The chemical problem at this site was how to cover a mostly β-strand surface on which branched hydrophobic side chains lay among lysines, an arginine and exposed backbone. The target was a YceI-like lipid/polyisoprenoid-binding domain protein from Pseudobdellovibrionaceae, and the binder a helical minibinder of 76 residues.

Target sequence: MSIQNLIKTNTTTITATKWVSSLLLFTLLSFSAKAAELEASVSVSPVGDFVAEIKDFSAQAKVNGDSYTADRFNIPWSSLKTGMSLRDKHALKYVNAEQHPNIEVLQSLGKGGKGIAKIKFNGIEKVVRGTYSIQGSNLIANFSIILSEFNVKDVSFKGAGVKDEVKVKMTVPIAGK

Starting binder sequence: MAKKKKKNKSLKEKLDNWDAYYYTTPEAQKKANELFKEYLKYQKLAKRLKESGGDGKAIKKVKRKMQKILDELLEI

Here is the predicted structure of the unmutated complex.
Amino acid sequence: MSIQNLIKTNTTTITATKWVSSLLLFTLLSFSAKAAELEASVSVSPVGDFVAEIKDFSAQAKVNGDSYTADRFNIPWSSLKTGMSLRDKHALKYVNAEQHPNIEVLQSLGKGGKGIAKIKFNGIEKVVRGTYSIQGSNLIANFSIILSEFNVKDVSFKGAGVKDEVKVKMTVPIAGK
Amino acid sequence: MAKKKKKNKSLKEKLDNWDAYYYTTPEAQKKANELFKEYLKYQKLAKRLKESGGDGKAIKKVKRKMQKILDELLEI
Repeated sequence: MSIQNLIKTNTTTITATKWVSSLLLFTLLSFSAKAAELEASVSVSPVGDFVAEIKDFSAQAKVNGDSYTADRFNIPWSSLKTGMSLRDKHALKYVNAEQHPNIEVLQSLGKGGKGIAKIKFNGIEKVVRGTYSIQGSNLIANFSIILSEFNVKDVSFKGAGVKDEVKVKMTVPIAGK
Repeated sequence: MAKKKKKNKSLKEKLDNWDAYYYTTPEAQKKANELFKEYLKYQKLAKRLKESGGDGKAIKKVKRKMQKILDELLEI
């Protein structure tokens, strides 16, 4: 055994340190994003309108010149709040949350106050359109979801029927603001 | 206050057509999906050019194509 073989084995340790530093940098980017939220205004006939909320999900609007984009993000049904725990459970059944635990926003674009997104809701992909405005450091999107277009049908709660159109207001933080 | 704005038939009608009602026509969905696919193609190209230290002129040209596609998407 030569002493020179012992010296060569010490060089390997330095290489491992560089890998740890790269991993740490990656994780720091994950912690700086503000959370997004939405409110869904649900119309009920003859009475019983309510607002459903999903809060604290990860989404970010990115500026690209005079347009906005967002990378793919998920809206988790597990965070649904309708104001009544029994209603939360009923809503999760109607939207098939067990089989489809997230609404998936696959691609979204906006320009001039007009917005479009490809979403997957209840396993069905569709292009959805709406409007947006800028409020401080947030993008505020407004759009309607037609439940029957996503195979969510005959929704009711305590005998009162839910109207097919659900109006959504989504608040998304803007990157670098 | 702003919630009871007098409906401008032209503008309000155009904005109302940005909801899910348009998504029921197969032709509009097909066109929108084709344009989204093209936009994504150029978005990936712009990203590869930027990451490889590519020509700033080429990146700008690709981003201009992306903006044209977005303008078409918003006119369906």

All structures and outcomes here were computed, with a prediction standing in for an assay each time. A script chose the substitutions, and each variant was compared with the parent sequence, the best design up to that point.

The first variant combined L15A, T24I, A32R and L40F. Binder Leu15 had rested on target Thr131, Thr24 on Glu149 and Ala32 on Val127, while Leu40 grazed Gln107. With these in place, the binder was predicted to bind more loosely, and the parent stayed. Ala15 lost its contact and Ile24 hardly reached Glu149, though Phe40 met Gln107 and Leu109. Arg32 lay near target Arg129, so repulsion may have contributed, but no substitution was isolated.

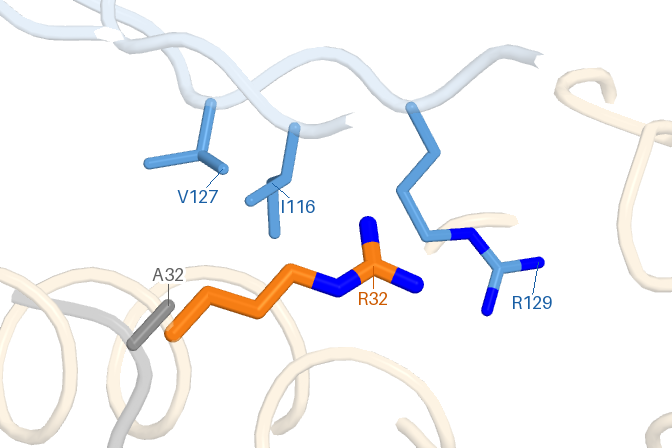
A32R beside target Ile116, Val127 and Arg129, with the old side chain gray, the new one orange and the target's residues blue. The close-ups each come from a single predicted structure, whose polar contacts are dashed; only those that persist from model to model count as bonds in the text.

Q67I and L73F changed the third helix, where Gln67 had hydrogen-bonded to target Ser67 and Lys111, and Leu73 had leaned on Ile116. According to the prediction, this variant bound worse than the parent, and it was dropped. Ile67 still touched Lys111, but a hydrocarbon side chain cannot make hydrogen bonds. Phe73 kept Ile116 while neighboring binder Leu74 lost it, suggesting crowding as another possible cost.

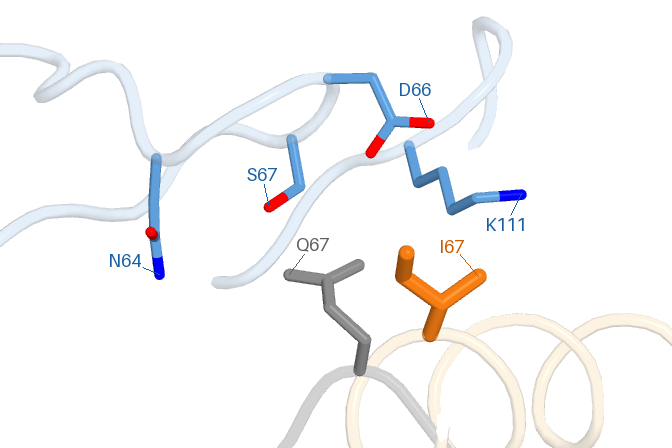
Q67I with target Asn64, Asp66, Ser67 and Lys111.

Y23E replaced a loop tyrosine that had lain along target Val127, Val128 and Arg129. It improved predicted binding and became the parent sequence. Glu23 hydrogen-bonded to Arg129 through its backbone, and the pose shifted: binder Leu11 and Lys12 reached target Val51, Ser41 and Ser43, while Trp18 left Lys114 and Arg129. Removing the ring may have allowed a better seating; the contacts did not point to the new charge itself.

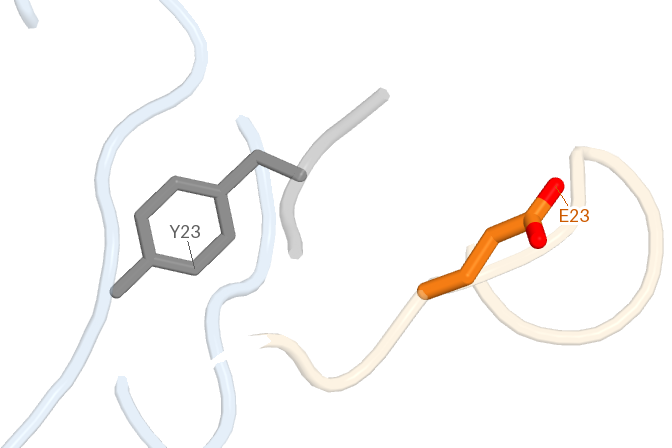
Y23E, with the old binder laid onto the new pose and no target residue near enough to draw.

K12V and Y39V came next. Binder Lys12 had hydrogen-bonded to target Ser41 and Ser43 and formed a salt bridge with Asp49, and Tyr39 had covered Leu109. With both valines present, modelled binding was far looser, so the parent was kept. Neither held a lasting contact, and binder Leu11 and Leu15 lost contacts too. Valine was probably too short at either site, and could not replace lysine's polar interactions.

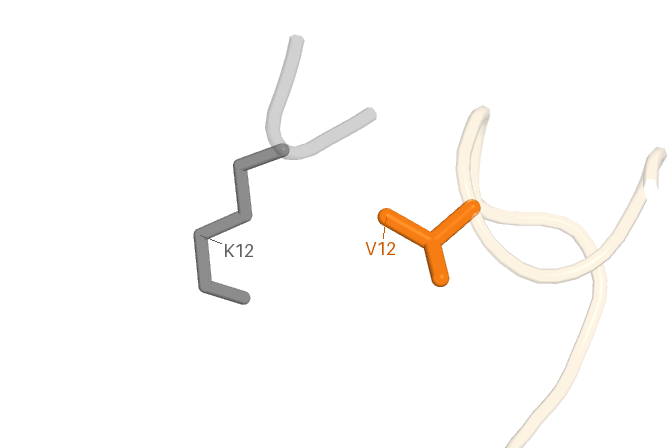
K12V, with the old binder laid onto the new pose and no target residue near enough to draw.

Y22F, Q29E, F36N and E75L were made together. Binder Tyr22 had touched target Arg129 and Gly130, Gln29 had hydrogen-bonded to the Val127 backbone, and Glu75 had paired with Lys114. Phe36 had spanned a patch including Leu109, Ile116 and Val127. The prediction put this variant far below the parent, and it was discarded. No reliable pose emerged. Putting a small amide on that hydrophobic patch was a plausible cause, though any of the four could have mattered.

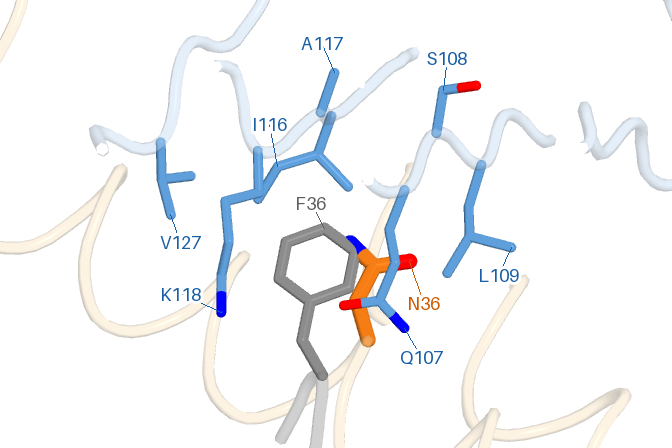
F36N laid onto the earlier pose, with target Gln107, Leu109, Ile116, Ala117, Lys118 and Val127.

Y39H and Q67N revisited binder Tyr39, on target Leu109, and Gln67, bonded to target Ser67 and Lys111. The pair strengthened computed binding and was carried forward. His39 kept a ring against Leu109, and Asn67 kept the hydrogen bond to Lys111, interactions that valine and isoleucine had lost. The pose shifted again: binder Lys12 left the target serines, Trp18 regained Lys114 and Arg129, and the Asn17 backbone bonded to Arg129. This reseating may explain the gain, which belonged to the pair jointly.

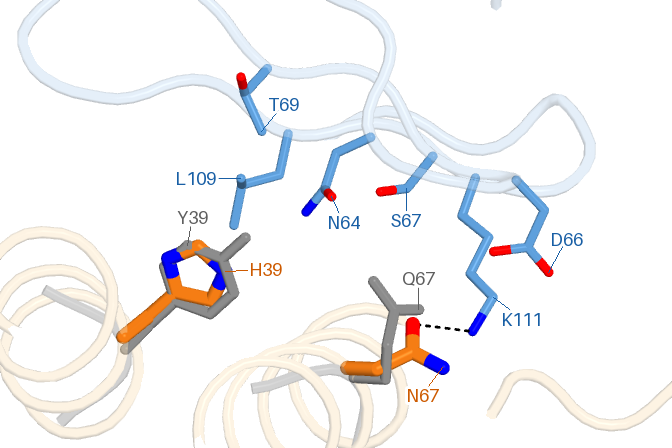
Q67N and Y39H with target Asn64, Ser67, Thr69, Leu109 and Lys111.

L40K altered a leucine that only brushed target Gln107. With lysine there, the binder was expected to bind about as before, and the parent stood. Lys40 lay more fully against Gln107, but this peripheral contact apparently counted for little.

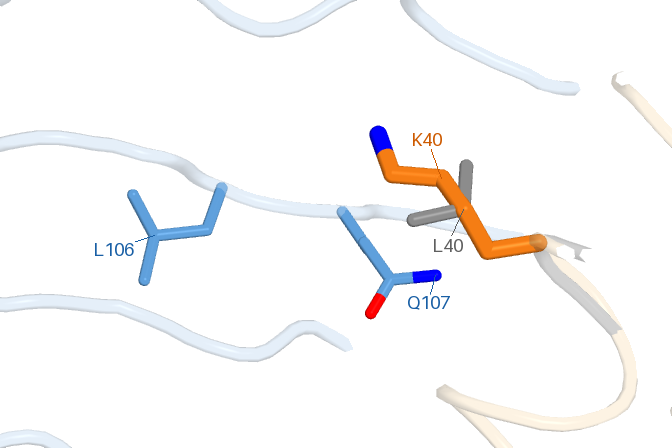
L40K with target Leu106 and Gln107.

The next variant carried D19G, E23K, T24L and K31E. Binder Glu23 now sat against target Glu149, acid beside acid. Asp19 grazed Arg129, Thr24 grazed Val127, and Lys31 had no lasting partner. This variant was predicted to bind better and became the parent sequence. Lys23 lay against Glu149 without the like-charge conflict, and Leu24 settled onto Val127 and Arg129. Gly19 just reached target Thr131, and Glu31 stayed free. Relieved repulsion and added hydrophobic contact were likely reasons, though neither was tested alone.

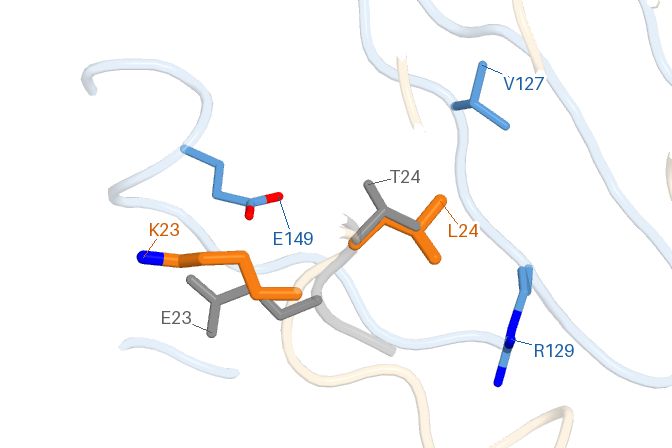
E23K and T24L with target Val127, Arg129 and Glu149.

L11K and K47E changed residues that had no consistent target contact in this parent. They did not appreciably move predicted binding and were not kept. Lys11 remained unengaged, and Glu47 came near the target's Asp71 without evident penalty.

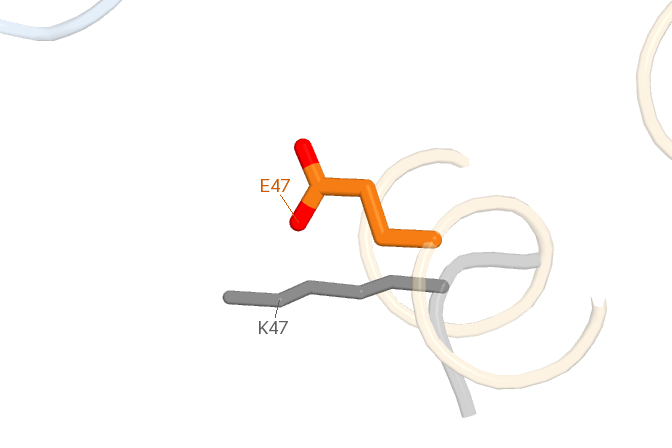
K47E, with no target residue near enough to draw.

W18P replaced a first-helix tryptophan that lay against target Lys114, Ile116 and Arg129, hydrogen-bonded to the backbones of Gly115 and Gly130, and bonded to Arg129 through its own backbone. With proline there, the modelled binder held more loosely, and the parent remained. Pro18 merely skimmed target Glu165, and a new salt bridge from binder Glu75 to Lys114 did not compensate. The loss probably reflected the missing indole and its hydrogen bonds, perhaps compounded by proline's disruption of the helix.

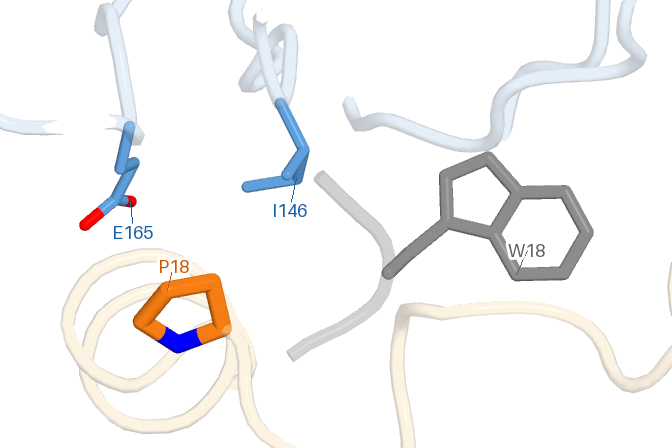
W18P, with the old binder laid onto the new pose, and target Ile146 and Glu165.

K47E was then tried alone, on a lysine with no regular target partner. The prediction found essentially no difference from the parent, which was retained. Glu47 found no partner either, consistent with a position outside the interface.

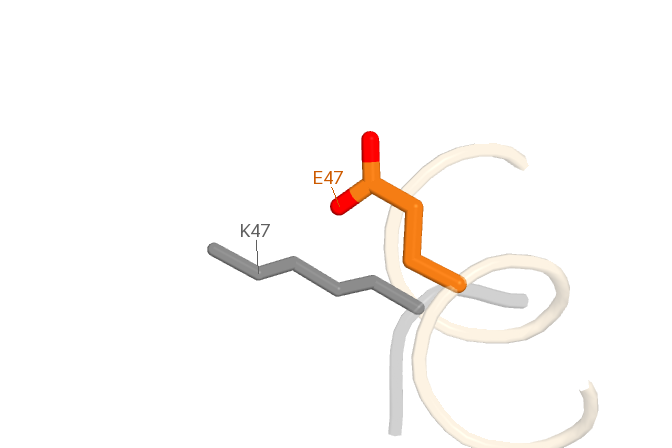
K47E alone, with no target residue near enough to draw.

L15E, W18P, A32Q and L74K were combined. Besides Trp18's contacts, binder Leu15 had touched target Gly113 and Lys114, Ala32 had touched Val127, and Leu74 had lain against Lys111, Lys114 and Ile116. The set severely impaired predicted binding and was rejected. The pose shifted, and Glu15, Pro18 and Lys74 made only glancing contacts, although Gln32 still met Val127. The drop exceeded that of W18P alone, perhaps because Leu74's hydrophobic cover was also lost and a positive charge placed near target Lys111 and Arg129.

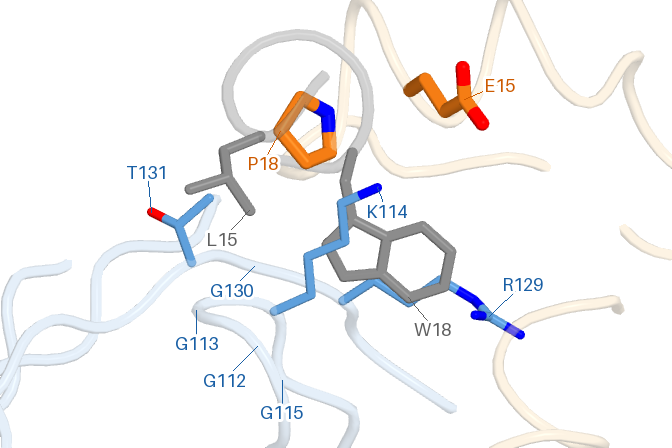
W18P and L15E with target Gly113, Lys114, Gly115, Arg129, Gly130 and Thr131.

A32D changed only the alanine resting on target Val127. With aspartate there, computed binding was far weaker, and the parent stayed. Asp32 still touched Val127, while binder Trp18 lost its backbone bond to Arg129. Pressing a carboxylate against a hydrophobic side chain probably cost hydration that nothing repaid, despite the basic residues nearby.

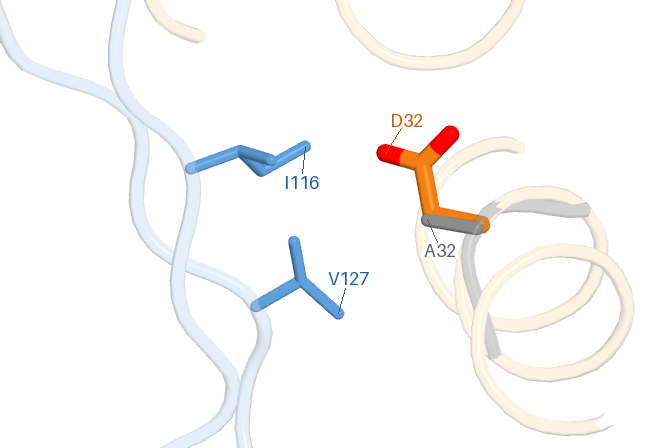
A32D with target Ile116 and Val127.

W18Y, Y21N, Q29S and K63T followed. Along with Trp18, these replaced binder Tyr21 on target Ile146, Gln29 on Lys126 and Val127, and Lys63 at the fringe of Asn64. The variant was predicted to bind worse than the parent and was set aside. Tyr18 kept much of tryptophan's role but lacked the Ile116 contact and the Gly130 hydrogen bond. Asn21 traded Ile146 for a backbone bond to Arg129, and Ser29 and Thr63 lost touch. Shorter reach at several positions may have added up.

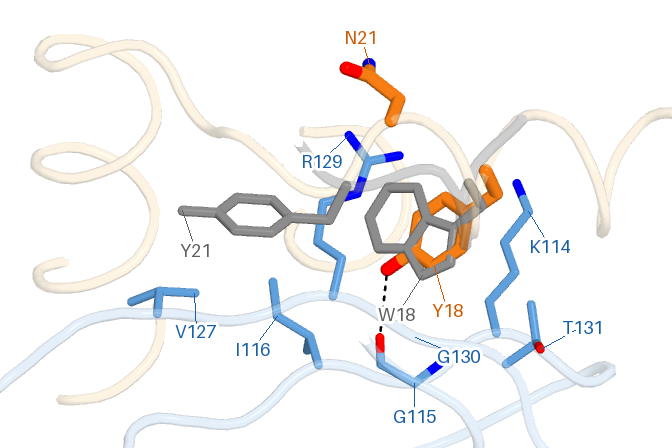
W18Y and Y21N with target Lys114, Gly115, Ile116, Val127, Arg129 and Gly130.

W18D, L24N, F36H and L73M altered binder Trp18 and Phe36, each with a broad footprint, plus Leu24 on target Val127 and Arg129, and Leu73 on Ile116. Together they sharply reduced predicted binding and were not adopted. The complex could not be placed with confidence. Making several hydrophobic contacts polar at once probably removed too much of the interface's core, though the blame could not be divided.

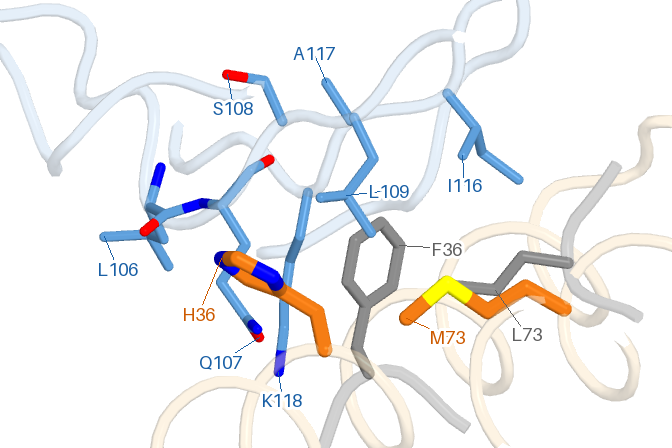
F36H and L73M laid onto the earlier pose, with target Gln107, Leu109, Ile116, Ala117 and Lys118.

L15F, A32I, N33D and E75D came together. Binder Leu15 had touched target Gly113 and Lys114, Ala32 had touched Val127, Asn33 had hydrogen-bonded to Lys118, and Glu75 was free. With these changes, the binder was expected to hold more loosely, so the parent stood. Asp33 gained a salt bridge to Lys118, Ile32 kept Val127 and Asp75 stayed free, but Phe15 lost Gly113 and binder Trp18 lost Ile116. The bulkier side chains may have nudged their neighbors out of place.

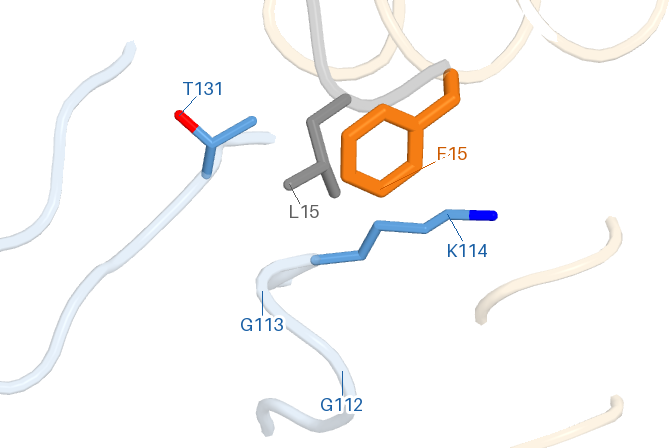
L15F with target Gly112, Gly113, Lys114 and Thr131.

S10T and A28E changed residues with no persistent target contact. According to the prediction, this variant bound much like the parent, which was kept. Neither new side chain engaged the target, the likely reason for the indifference.

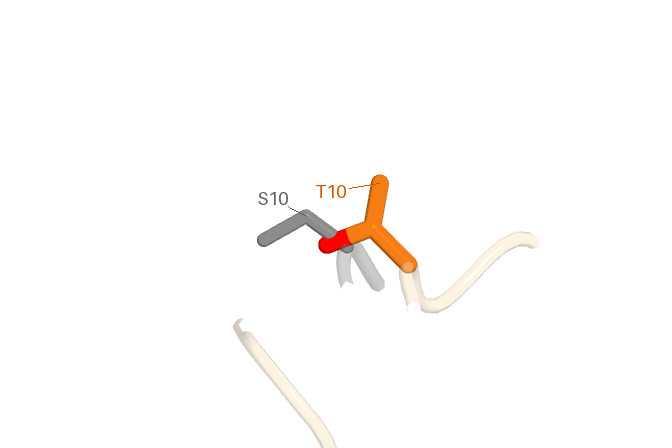
S10T, with no target residue near enough to draw.

K3L and K6W replaced unengaged lysines in the binder's N-terminal tail. They left modelled binding about where it was and were not carried forward. Neither Leu3 nor Trp6 found the target, so the added hydrophobic surface apparently had nothing to cover.

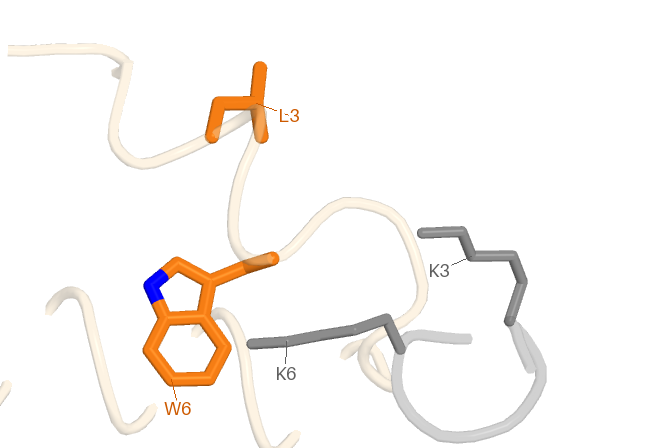
K3L and K6W, with the old binder laid onto the new pose and no target residue near enough to draw.

The best design overall was the variant that added D19G, E23K, T24L and K31E to the earlier Y39H and Q67N. It was predicted to bind far better than the start, with a confidently modelled interface.

Final binder sequence: MAKKKKKNKSLKEKLDNWGAYYKLTPEAQKEANELFKEHLKYQKLAKRLKESGGDGKAIKKVKRKMNKILDELLEI

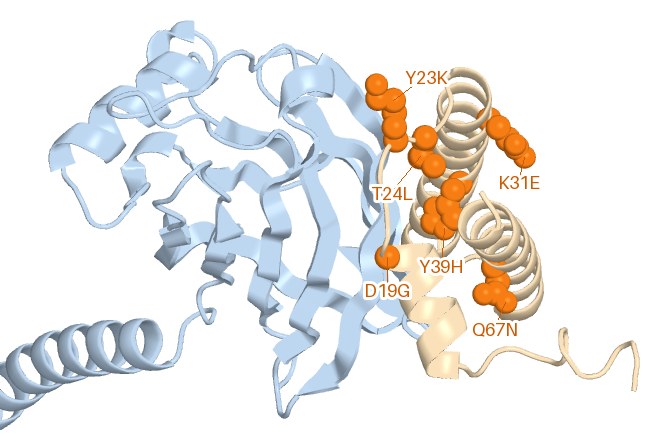
The whole final complex, with the target pale blue, the binder pale orange and side chains that differ from the start as orange spheres.

The predictions favored a binder resting on two large aromatics: Trp18 against target Lys114, Ile116 and Arg129, with hydrogen bonds to the strand backbone, and Phe36 across Leu109, Ile116 and Val127. Trp18 was tested alone, whereas the case for Phe36 rested on its contacts and on combined substitutions. Around them, the favored design had leucines at binder positions 15, 24, 70, 73 and 74, a small nonpolar Ala32 against target Val127, and a ring at 39 over Leu109.

At the rim, the predictions favored matched polar groups, mostly on indirect evidence: binder Gln29 to the Val127 backbone, Asn33 to Lys118, Asn67 and Asp71 to Lys111, and lysine at 23 beside Glu149. They argued most clearly against an acid at 32 and proline at 18, and more tentatively against bulk at 32 or polar replacements for the hydrophobic core. Substitutions in the binder's N-terminal tail and at positions 28, 40 and 47 made little predicted difference.